# Refining a Minibinder Against a Crp/Fnr Family Transcriptional Regulator

Our target is a Crp/Fnr family transcriptional regulator from a Chloroflexota bacterium.

Target sequence: MVSQELLRRHTFFASFDEPQRKLLAQITDEIHCAAGRTFFEEGESADALYLLLSGSVDLYFNVLTEQHGEFLIGEVNPGEPFAISALIPPYILQHTARAGKPCHVLKLDARALRALSDKDATLGYILMRHITQAAMERLHFTRIQLAAAQVRTPEPEMAFA

Starting binder: MSEALRERLDREIRRALRNALERYGALEGESLGKLRAALIHILVVYFGVDEREARRFVSRVISEFLAEYRRENS

Folding the sequences together gives this model.
């Protein structure tokens, strides 16, 4: 549990009213960690939604054919949520998340968030809007990675007269 | 564009370029031109960056990255 004052300082929570922020504060834990902390791994059940307050978090997906087979696919910056699968069925983490710098993070219990959303549809709508915005931003950055992945040098077999 | 967005785009573009070069061995000619155009388009359409600014930024990041990469691998 954290203070409502802490929540009021961050844009993510400005969209909620005071009673809603009070409920959210009751289900939120504060984490400070060093660089290299793994918050969760791809394929695990999503038990929390996280909000990055300071630092940086790297997102990976795993490839079984390589040693530790992790591909860096994006980053999370201050003000952004991660582990958004906590609110999206089937609630399975789609990325491994690791601190790239020392981080200050809020961790919101996923079951409690879903229960609050079931009871207060306006709170649920605001949450879904936030995580939809985060997903769209990741798509925009993913387009950069995809564009670069589409370039190729000509191969001898692909050379045409 | 804001300083924060500029720094993040710089990191993301450089990471993408490094991954492409490590996978394919080279970025040059028509492929490089298409990539530059695609990156400019992405910044303008999806990130709302001014077109002249996007062109300068993307061209600068690519040029600097390739010079750095050539020094590392020459």
């Amino acid at each position: 549990m954290v203070s409502q004052e802490l929540l009021r300082r961050h844009t993510f929570f400005a969209s909620f009213d005071e009673p809603q922020r009070k409920l959210l504060a009751q289900i939120t834990d504060e984490i400070h960690c060093a660089a290299g902390r793994t918050f969760f791994e791809e394929g695990e059940s999503a038990d929390a939604l996280y909000l990055l307050l300071s630092g940086s978090v790297d997102l990976y997906f795993n490839v079984l054919t390589e040693q530790h087979g992790e591909f860096l696919i994006g980053e999370v910056n201050p003000g952004e949520p991660f582990a958004i699968s906590a609110l999206i069925p089937p609630y399975i983490l789609q990325h491994t998340a690791r601190a790239g710098k020392p981080c200050h993070v809020l961790k919101l219990d996923a079951r409690a968030l879903r229960a609050l959303s079931d009871k207060d549809a306006t709170l649920g709508y605001i949450l879904m809007r936030h995580i939809t915005q985060a997903a769209m931003e990741r798509l925009h950055f993913t387009r950069i990675q995809l564009a670069a992945a589409q370039v190729r040098t000509p191969e001898p077999e692909m050379a045409f007269a | 564009m804001s300083e924060a967005l500029r720094e993040r785009l710089d990191r993301e573009i450089r990471r993408a370029l490094r991954n492409a070069l490590e996978r394919y061995g080279a970025l040059e000619g028509e492929s490089l031109g298409k990539l530059r155009a695609a990156l400019i388009h992405i910044l303008v359409v999806y990130f709302g960056v001014d077109e002249r600014e996007a062109r300068r930024f993307v061209s600068r990041v690519i040029s600097e990255f390739l010079a750095e990469y050539r020094r590392e691998n020459s």

Nothing here has been tested in the lab: the structures, and every effect on binding, are a model's predictions.

## 1. Arg8Leu, Tyr24Met, Tyr46Lys

The first candidate carries three substitutions in the starting design: Arg8Leu and Tyr24Met in helix 1, and Tyr46Lys in helix 2. It comes out far behind in the prediction, so the starting design stays.

In that design, binder Arg8 forms salt bridges with target Glu75 and Glu80. Tyr24 hydrogen-bonds to the backbone of target Ala149, and Tyr46 lies against His140 and Arg143. The model finds no reliable placement for the replacements. One likely problem is charge: Leu8 cannot pair with the glutamates, and Lys46 brings a positive charge towards Arg143. The three effects can't be separated.

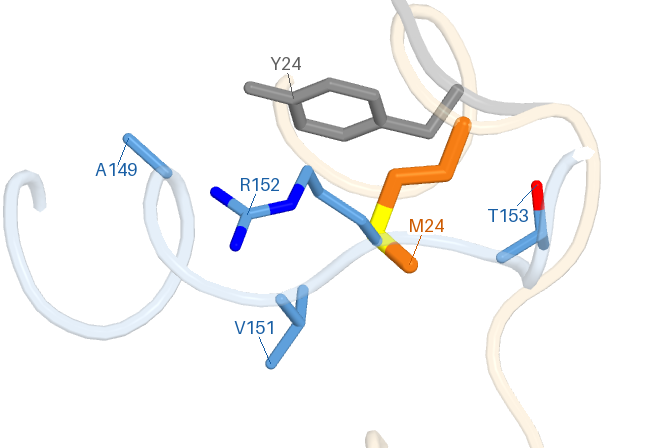
Tyr24Met laid onto the earlier design's pose, with the old side chain in gray, the new one in orange and target residues Ala149, Val151, Arg152 and Thr153 in blue. Throughout, dashed lines are the polar contacts of just the one model drawn; the discussion ignores those that don't recur across predictions.

## 2. Arg8Tyr, Arg11Leu, Ser31Arg

Next come Arg8Tyr and Arg11Leu in helix 1, with Ser31Arg at the start of helix 2. Predicted binding is far weaker, and the starting design remains the best design so far.

Both original arginines form salt bridges with target Glu75, and Arg8 also reaches Glu80. Ser31 only grazes Val151. The new side chains have no dependable pose, but the candidate gives up two positive charges facing an acidic patch, which probably hurts. What Arg31 contributes is hidden by the other two.

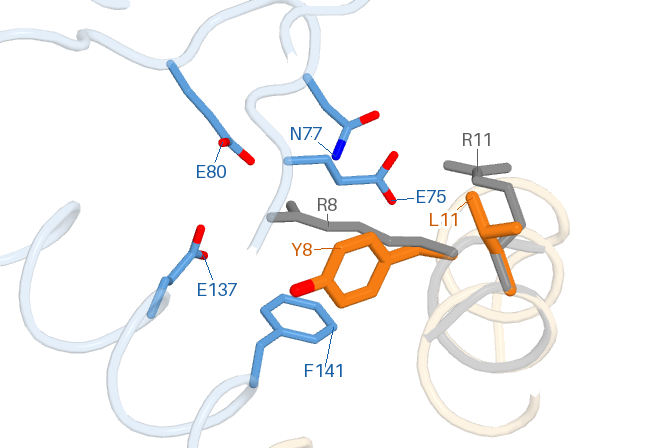
Arg8Tyr and Arg11Leu laid onto the earlier design's pose, near target residues Glu75, Asn77, Glu80, Glu137 and Phe141.

## 3. Ser31Asp

This candidate has a single substitution, Ser31Asp, in helix 2. It comes out ahead in the prediction and becomes the best design so far.

The serine hardly touches the target. Asp31 rests against target Arg152 and forms a salt bridge with it, a natural match of opposite charges that plausibly explains the gain. Elsewhere, binder Arg23 picks up a hydrogen bond to the backbone of Ala149.

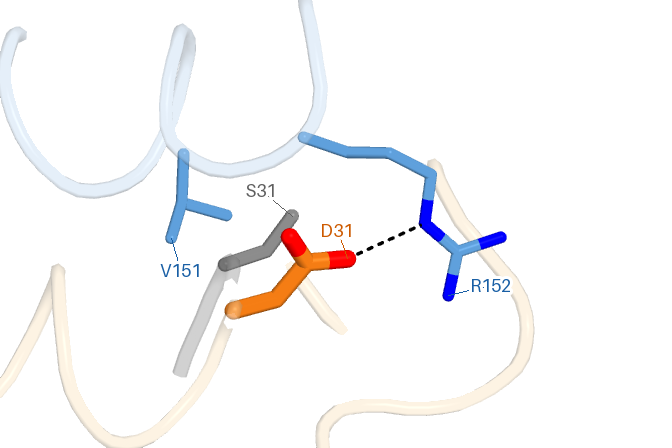
Ser31Asp beside target residues Val151 and Arg152.

## 4. Ala16Leu, Tyr24Trp, Phe47Leu

Now, on top of Asp31, we have Ala16Leu and Tyr24Trp in helix 1 and Phe47Leu in helix 2. Together they are predicted to impair binding severely, and the candidate is dropped.

Leu16 keeps its predecessor's neighbours, Ile144 and Gln145. Trp24 still lies along Val151 and Arg152 and adds Ala148, but the tyrosine's hydrogen bond to the backbone of Ala149 is gone. Leu47 keeps His140 and loses Phe141. Ala20 and Arg23 lose contacts too. Perhaps the bulkier residues at 16 and 24 disturb the fit, though no single change can be blamed.

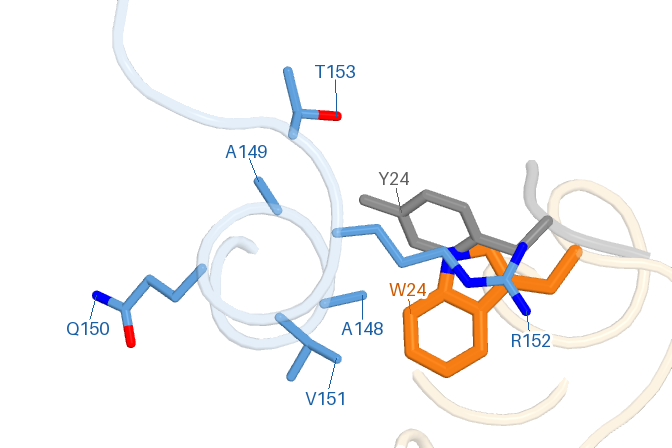
Tyr24Trp among target residues Ala148, Ala149, Gln150, Val151, Arg152 and Thr153.

## 5. Arg15Val, Asn19Ser, Leu35Thr

Here the substitutions are Arg15Val and Asn19Ser in helix 1, and Leu35Thr in helix 2. The candidate falls far behind in the prediction, and the Asp31 design stands.

Arg15 hydrogen-bonds to the backbone of target Leu72 and lies over Leu72 and Gln145. Asn19 makes only slight contact with Gln145. Leu35 sits against Ala147, Ala148 and Val151, a greasy surface where a smaller, more polar threonine is likely a poorer match. With no trustworthy pose for the new residues, the blame stays shared.

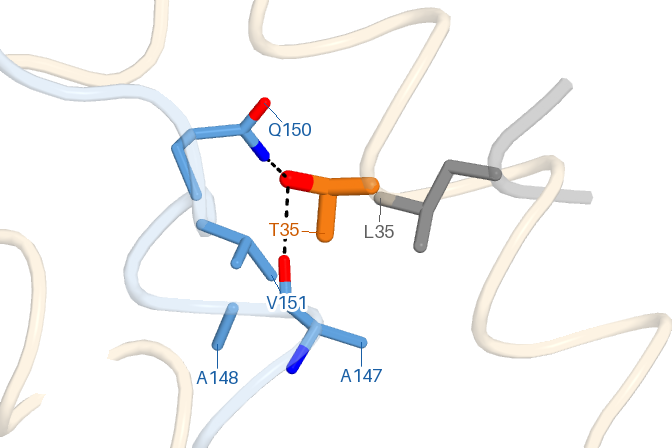
Leu35Thr near target residues Ala147, Ala148, Gln150 and Val151.

## 6. Glu22Asp

One substitution this time: Glu22Asp in helix 1. Predicted binding is essentially unchanged, and the best design so far is kept.

Neither side chain has a steady contact with the target. Both are acidic, and they differ by a single carbon in length, so a flat result is what we would expect.

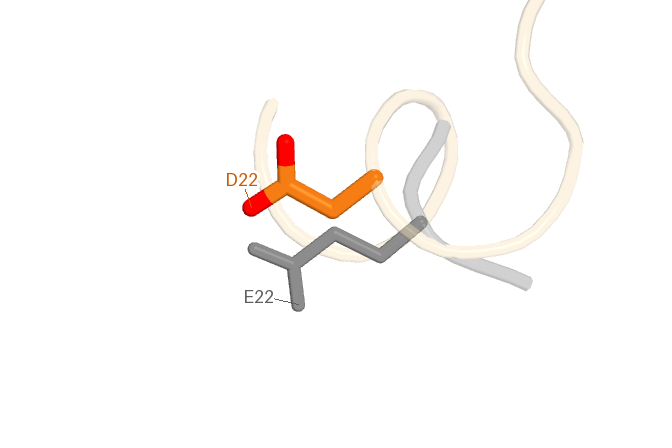
Glu22Asp, with no target residue close enough to be drawn.

## 7. Asn19Arg

Staying in helix 1, this candidate tries Asn19Arg. It comes out level in the prediction, so it isn't carried forward.

That may surprise you, because Arg19 gains plenty: it lies against target Phe71 and hydrogen-bonds to Gln145 and to the backbone of Leu72. But binder Arg11 loses its hydrogen bond to Asn77, and Arg15 loses its contact with Gln145. The gains and losses may roughly cancel.

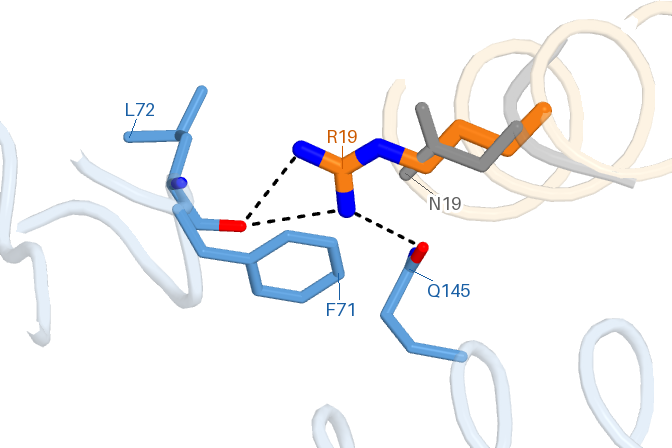
Asn19Arg beside target residues Phe71, Leu72 and Gln145.

## 8. Ala16Leu, Ala26Phe, Ile42Leu

Three substitutions again: Ala16Leu in helix 1, Ala26Phe in the loop between the helices, and Ile42Leu in helix 2. Predicted binding is much weaker, and the best design so far holds its place.

Ala16 sits against target Ile144 and Gln145, Ala26 makes a backbone hydrogen bond to Arg152, and Ile42 rests on Arg143 and Ile144. The model can't place the new side chains with confidence. Two small alanines become much larger residues, so crowding is a reasonable suspicion, but not an isolated cause.

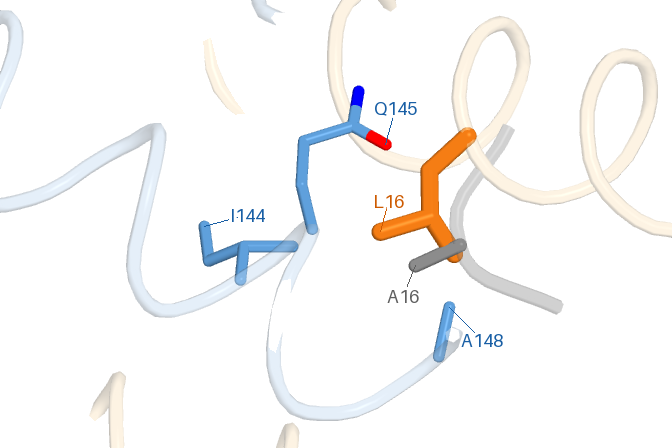
Ala16Leu near target residues Ile144, Gln145 and Ala148.

## 9. Leu9Met, Arg11Ile, Tyr46Pro

This candidate combines Leu9Met and Arg11Ile in helix 1 with Tyr46Pro in helix 2. It is predicted to impair binding badly, and we return to the Asp31 design.

Met9 keeps Phe141 and adds Ile144. Ile11 loses both the salt bridge with target Glu75 and the hydrogen bond to Asn77. Pro46 keeps His140 but loses Arg143, including a hydrogen bond. Proline is also a poor fit within a helix, which may add to the damage. The share of each change remains unknown.

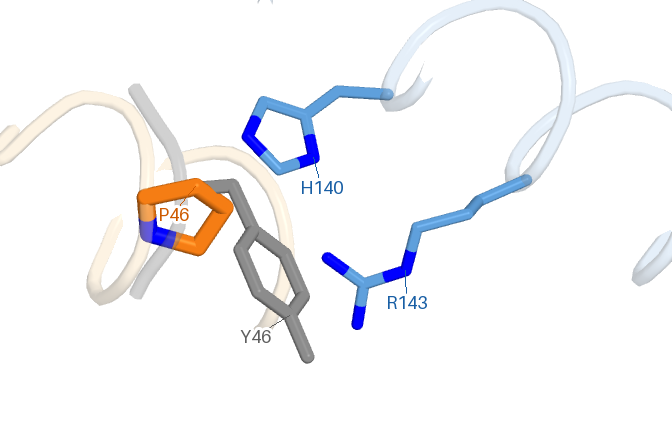
Tyr46Pro, with the old binder laid onto the new pose, near target residues His140 and Arg143.

## 10. Leu9Met, Ile42Asp, Tyr46Ser

Leu9Met returns, now with Ile42Asp and Tyr46Ser in helix 2. The candidate lands far behind in the prediction, and nothing is carried forward.

Ile42 normally covers target Ile144 and Arg143, while Tyr46 contacts His140 and Arg143. The new arrangement is unresolved. Asp42 could in principle attract Arg143, but it also puts a charge beside greasy Ile144, a probable cost. Ser46 gives up the aromatic ring as well.

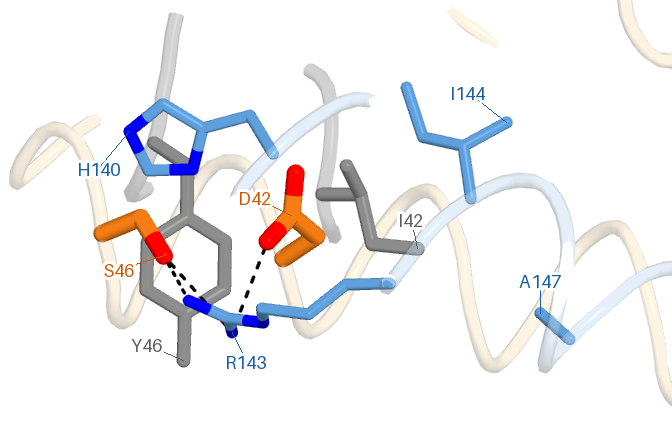
Ile42Asp and Tyr46Ser near target residues His140, Arg143, Ile144 and Ala147.

## 11. Arg11Tyr, Glu12Arg, Leu39Ser

The substitutions are Arg11Tyr and Glu12Arg in helix 1, plus Leu39Ser in helix 2. Predicted binding drops sharply, so the best design so far is unchanged.

Arg11 pairs with target Glu75. Glu12 hydrogen-bonds to Gln145 and lies against Phe141, yet its negative charge sits close to Glu75. Leu39 rests on Ile144. Arg12 removes that like-charge clash, but the candidate also loses Arg11's charge and Leu39's greasy contact, which may outweigh any benefit. Its pose is too uncertain to say more.

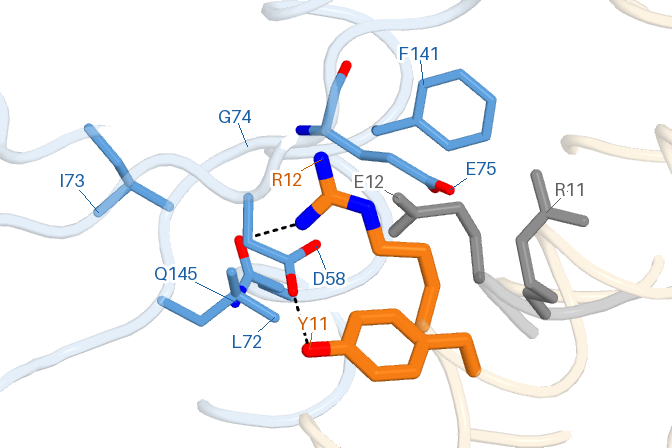
Arg11Tyr and Glu12Arg near target residues Asp58, Leu72, Ile73, Gly74, Glu75, Phe141 and Gln145.

## 12. Glu12Ser, Arg15Leu, Tyr24Phe

Three helix 1 substitutions arrive together: Glu12Ser, Arg15Leu and Tyr24Phe. This candidate comes out ahead in the prediction, and all three join Asp31 in the best design so far.

Ser12 keeps Phe141 and the hydrogen bonds to Gln145 without a negative charge near target Glu75. Leu15 still covers Leu72 and Gln145, minus a hydrogen bond to the backbone of Leu72. Phe24 loses the tyrosine's hydrogen bond to the backbone of Ala149 but stays against Ala149, Val151 and Arg152. Removing the like-charge clash is a plausible source of the gain, though the trio is never separated.

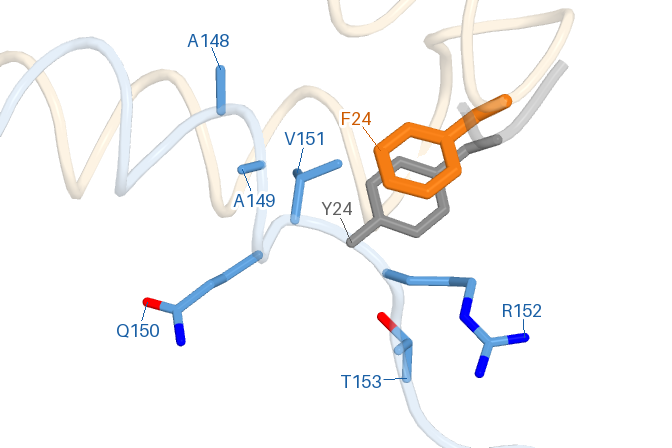
Tyr24Phe among target residues Ala148, Ala149, Gln150, Val151, Arg152 and Thr153.

## 13. Phe47Met

A lone substitution in helix 2: Phe47Met. It is predicted to impair binding strongly, and Phe47 is retained.

The phenylalanine touches target His140, Phe141 and Ile144; Met47 keeps only His140. Binder Leu35 also loses Val151, and Tyr46 loses His140. The flat aromatic ring seems to matter here, since a greasy but flexible methionine doesn't replace it.

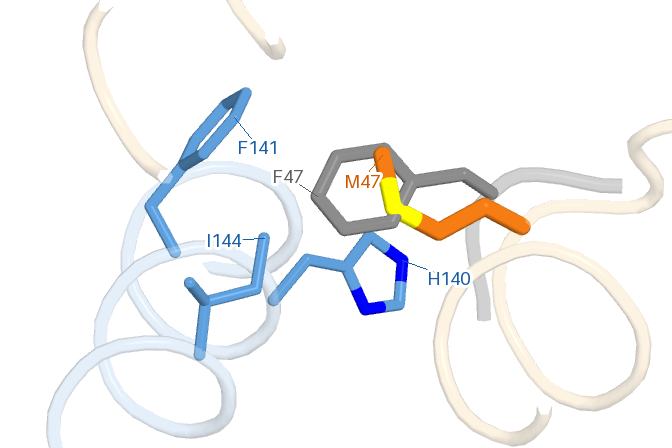
Phe47Met near target residues His140, Phe141 and Ile144.

## 14. Arg8Ile

Back in helix 1, Arg8Ile is tried alone. The candidate falls far behind in the prediction, and Arg8 stays.

In the current design, Arg8 forms salt bridges with target Glu80 and Glu137 and lies against Asn77 and Phe141. Ile8 retains only Phe141. Losing the positive charge is the likely reason, and this time no other substitution clouds the comparison.

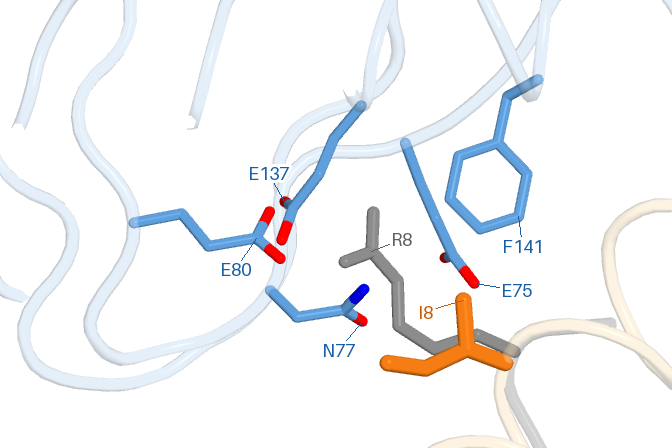
Arg8Ile near target residues Glu75, Asn77, Glu80, Glu137 and Phe141.

## 15. Ala16Gln

Still in helix 1, the candidate carries Ala16Gln. Predicted binding is far weaker, and the alanine remains.

Gln16 keeps the alanine's contacts with target Ile144 and Gln145. Around it, though, Ser12 loses both hydrogen bonds to Gln145, and Leu15 loses its contact there; binder Ile13 gains Ile144. The larger side chain probably disturbs its neighbours.

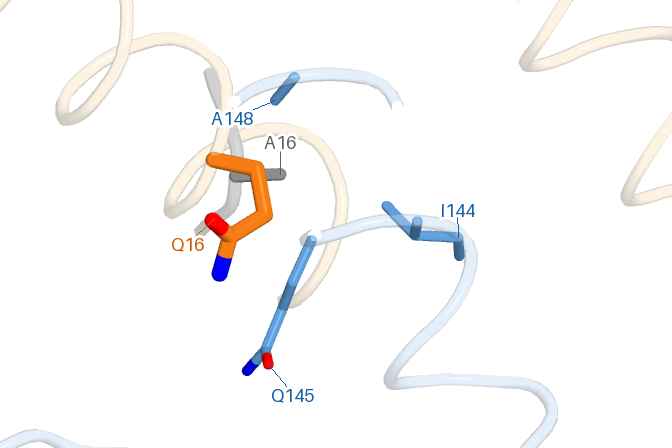
Ala16Gln near target residues Ile144, Gln145 and Ala148.

## 16. Leu15Ile

The single substitution is Leu15Ile, in helix 1. It comes out behind in the prediction, by a plain rather than a large margin, so Leu15 stays.

Both residues are greasy and equal in size. Ile15 keeps target Leu72 and adds Ile73 and Gly74, but loses Gln145. Side-chain shape may matter; the contacts alone don't settle it.

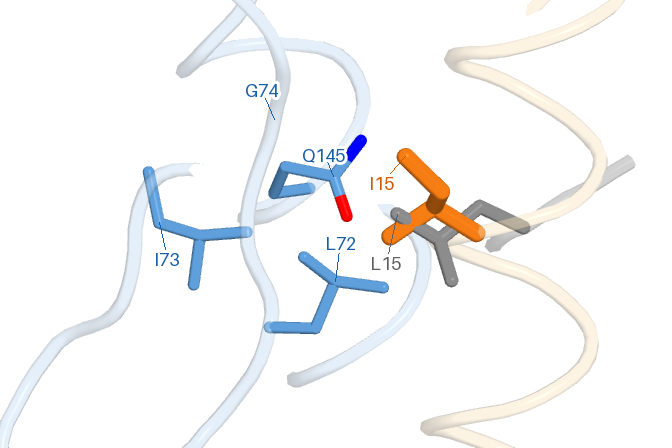
Leu15Ile near target residues Leu72, Ile73, Gly74 and Gln145.

## 17. Arg8Tyr, Leu27Ile, Tyr46Ile

This candidate joins Arg8Tyr in helix 1, Leu27Ile in the loop and Tyr46Ile in helix 2. Predicted binding is far weaker, and the best design so far survives.

Arg8 loses its charge again, a likely problem opposite target Glu80 and Glu137. Leu27 had rested on Val151, and Tyr46 on His140 and Arg143. No firm pose emerges, so the latter two changes can't be judged separately.

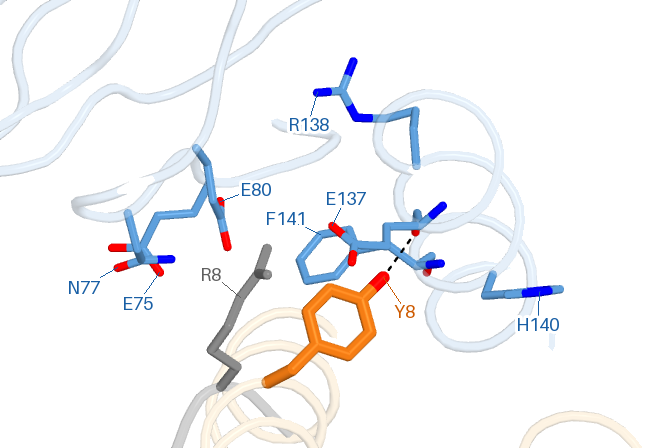
Arg8Tyr near target residues Glu75, Asn77, Glu80, Glu137, Arg138, His140 and Phe141.

## 18. Ile42Met

Finally, Ile42Met is made alone in helix 2. It comes out behind in the prediction, again plainly but not hugely, and Ile42 is kept.

Met42 holds on to target Arg143 and Ile144 and even adds Ala147. The contacts therefore don't explain the loss.

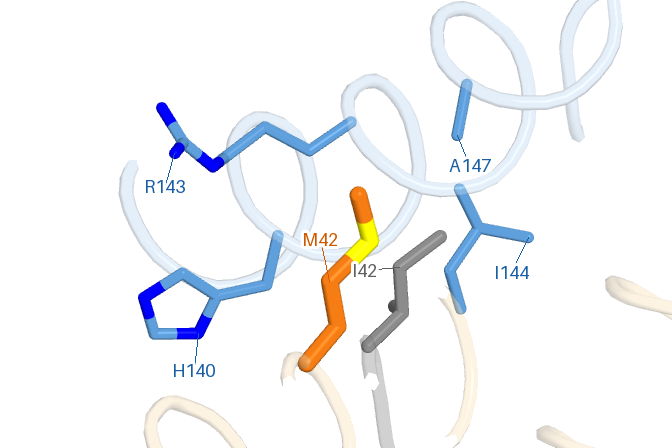
Ile42Met near target residues His140, Arg143, Ile144 and Ala147.

## The overall best design

The overall best is the candidate from trial 12, carrying Glu12Ser, Arg15Leu, Tyr24Phe and Ser31Asp. Its predicted binding is far stronger than the starting design's. In its modelled complex, Asp31 hydrogen-bonds to the backbone of target Thr153.

Final sequence: MSEALRERLDRSIRLALRNALERFGALEGEDLGKLRAALIHILVVYFGVDEREARRFVSRVISEFLAEYRRENS

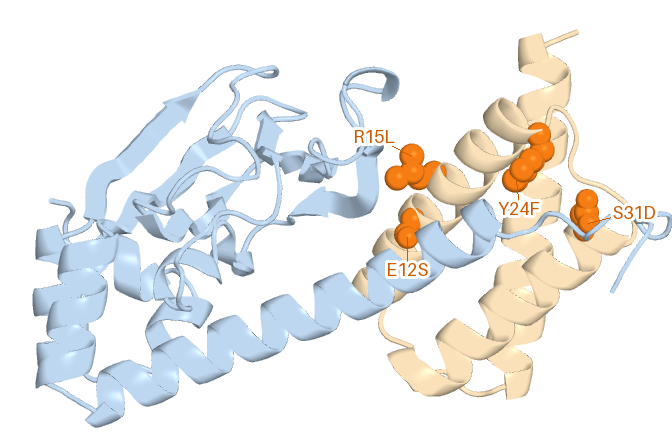
The whole final complex, with the target in pale blue, the binder in pale orange and the side chains that differ from the start as orange spheres.

## What this target wants from a binder

The predictions favor positive charge where helix 1 meets target Glu75, Glu80 and Glu137. Arg8 has the clearest support, since replacing it alone costs a great deal. Arg11 looks useful too, but it was only ever changed in company. At position 12, a small, uncharged serine is favored over glutamate, with the caveat that it arrived alongside two other changes.

Along the middle of the interface, keep Ala16 small: glutamine alone is strongly disfavored, and both sets containing leucine do badly. Leucine suits position 15 better than isoleucine does. In helix 2, keep Ile42 and the aromatic Phe47, each backed by a single substitution. Leu35, Leu39 and Tyr46 also line the contact surface, but their evidence comes only from combined changes.

Near target Arg152, an acidic residue at position 31 is favored, and phenylalanine works at 24 as part of the successful trio. Avoid trading away charges that face the glutamates, and avoid bulk at position 16. Don't simply count contacts either: Asn19Arg gains several without a predicted benefit, and Ile42Met gains one and still falls behind.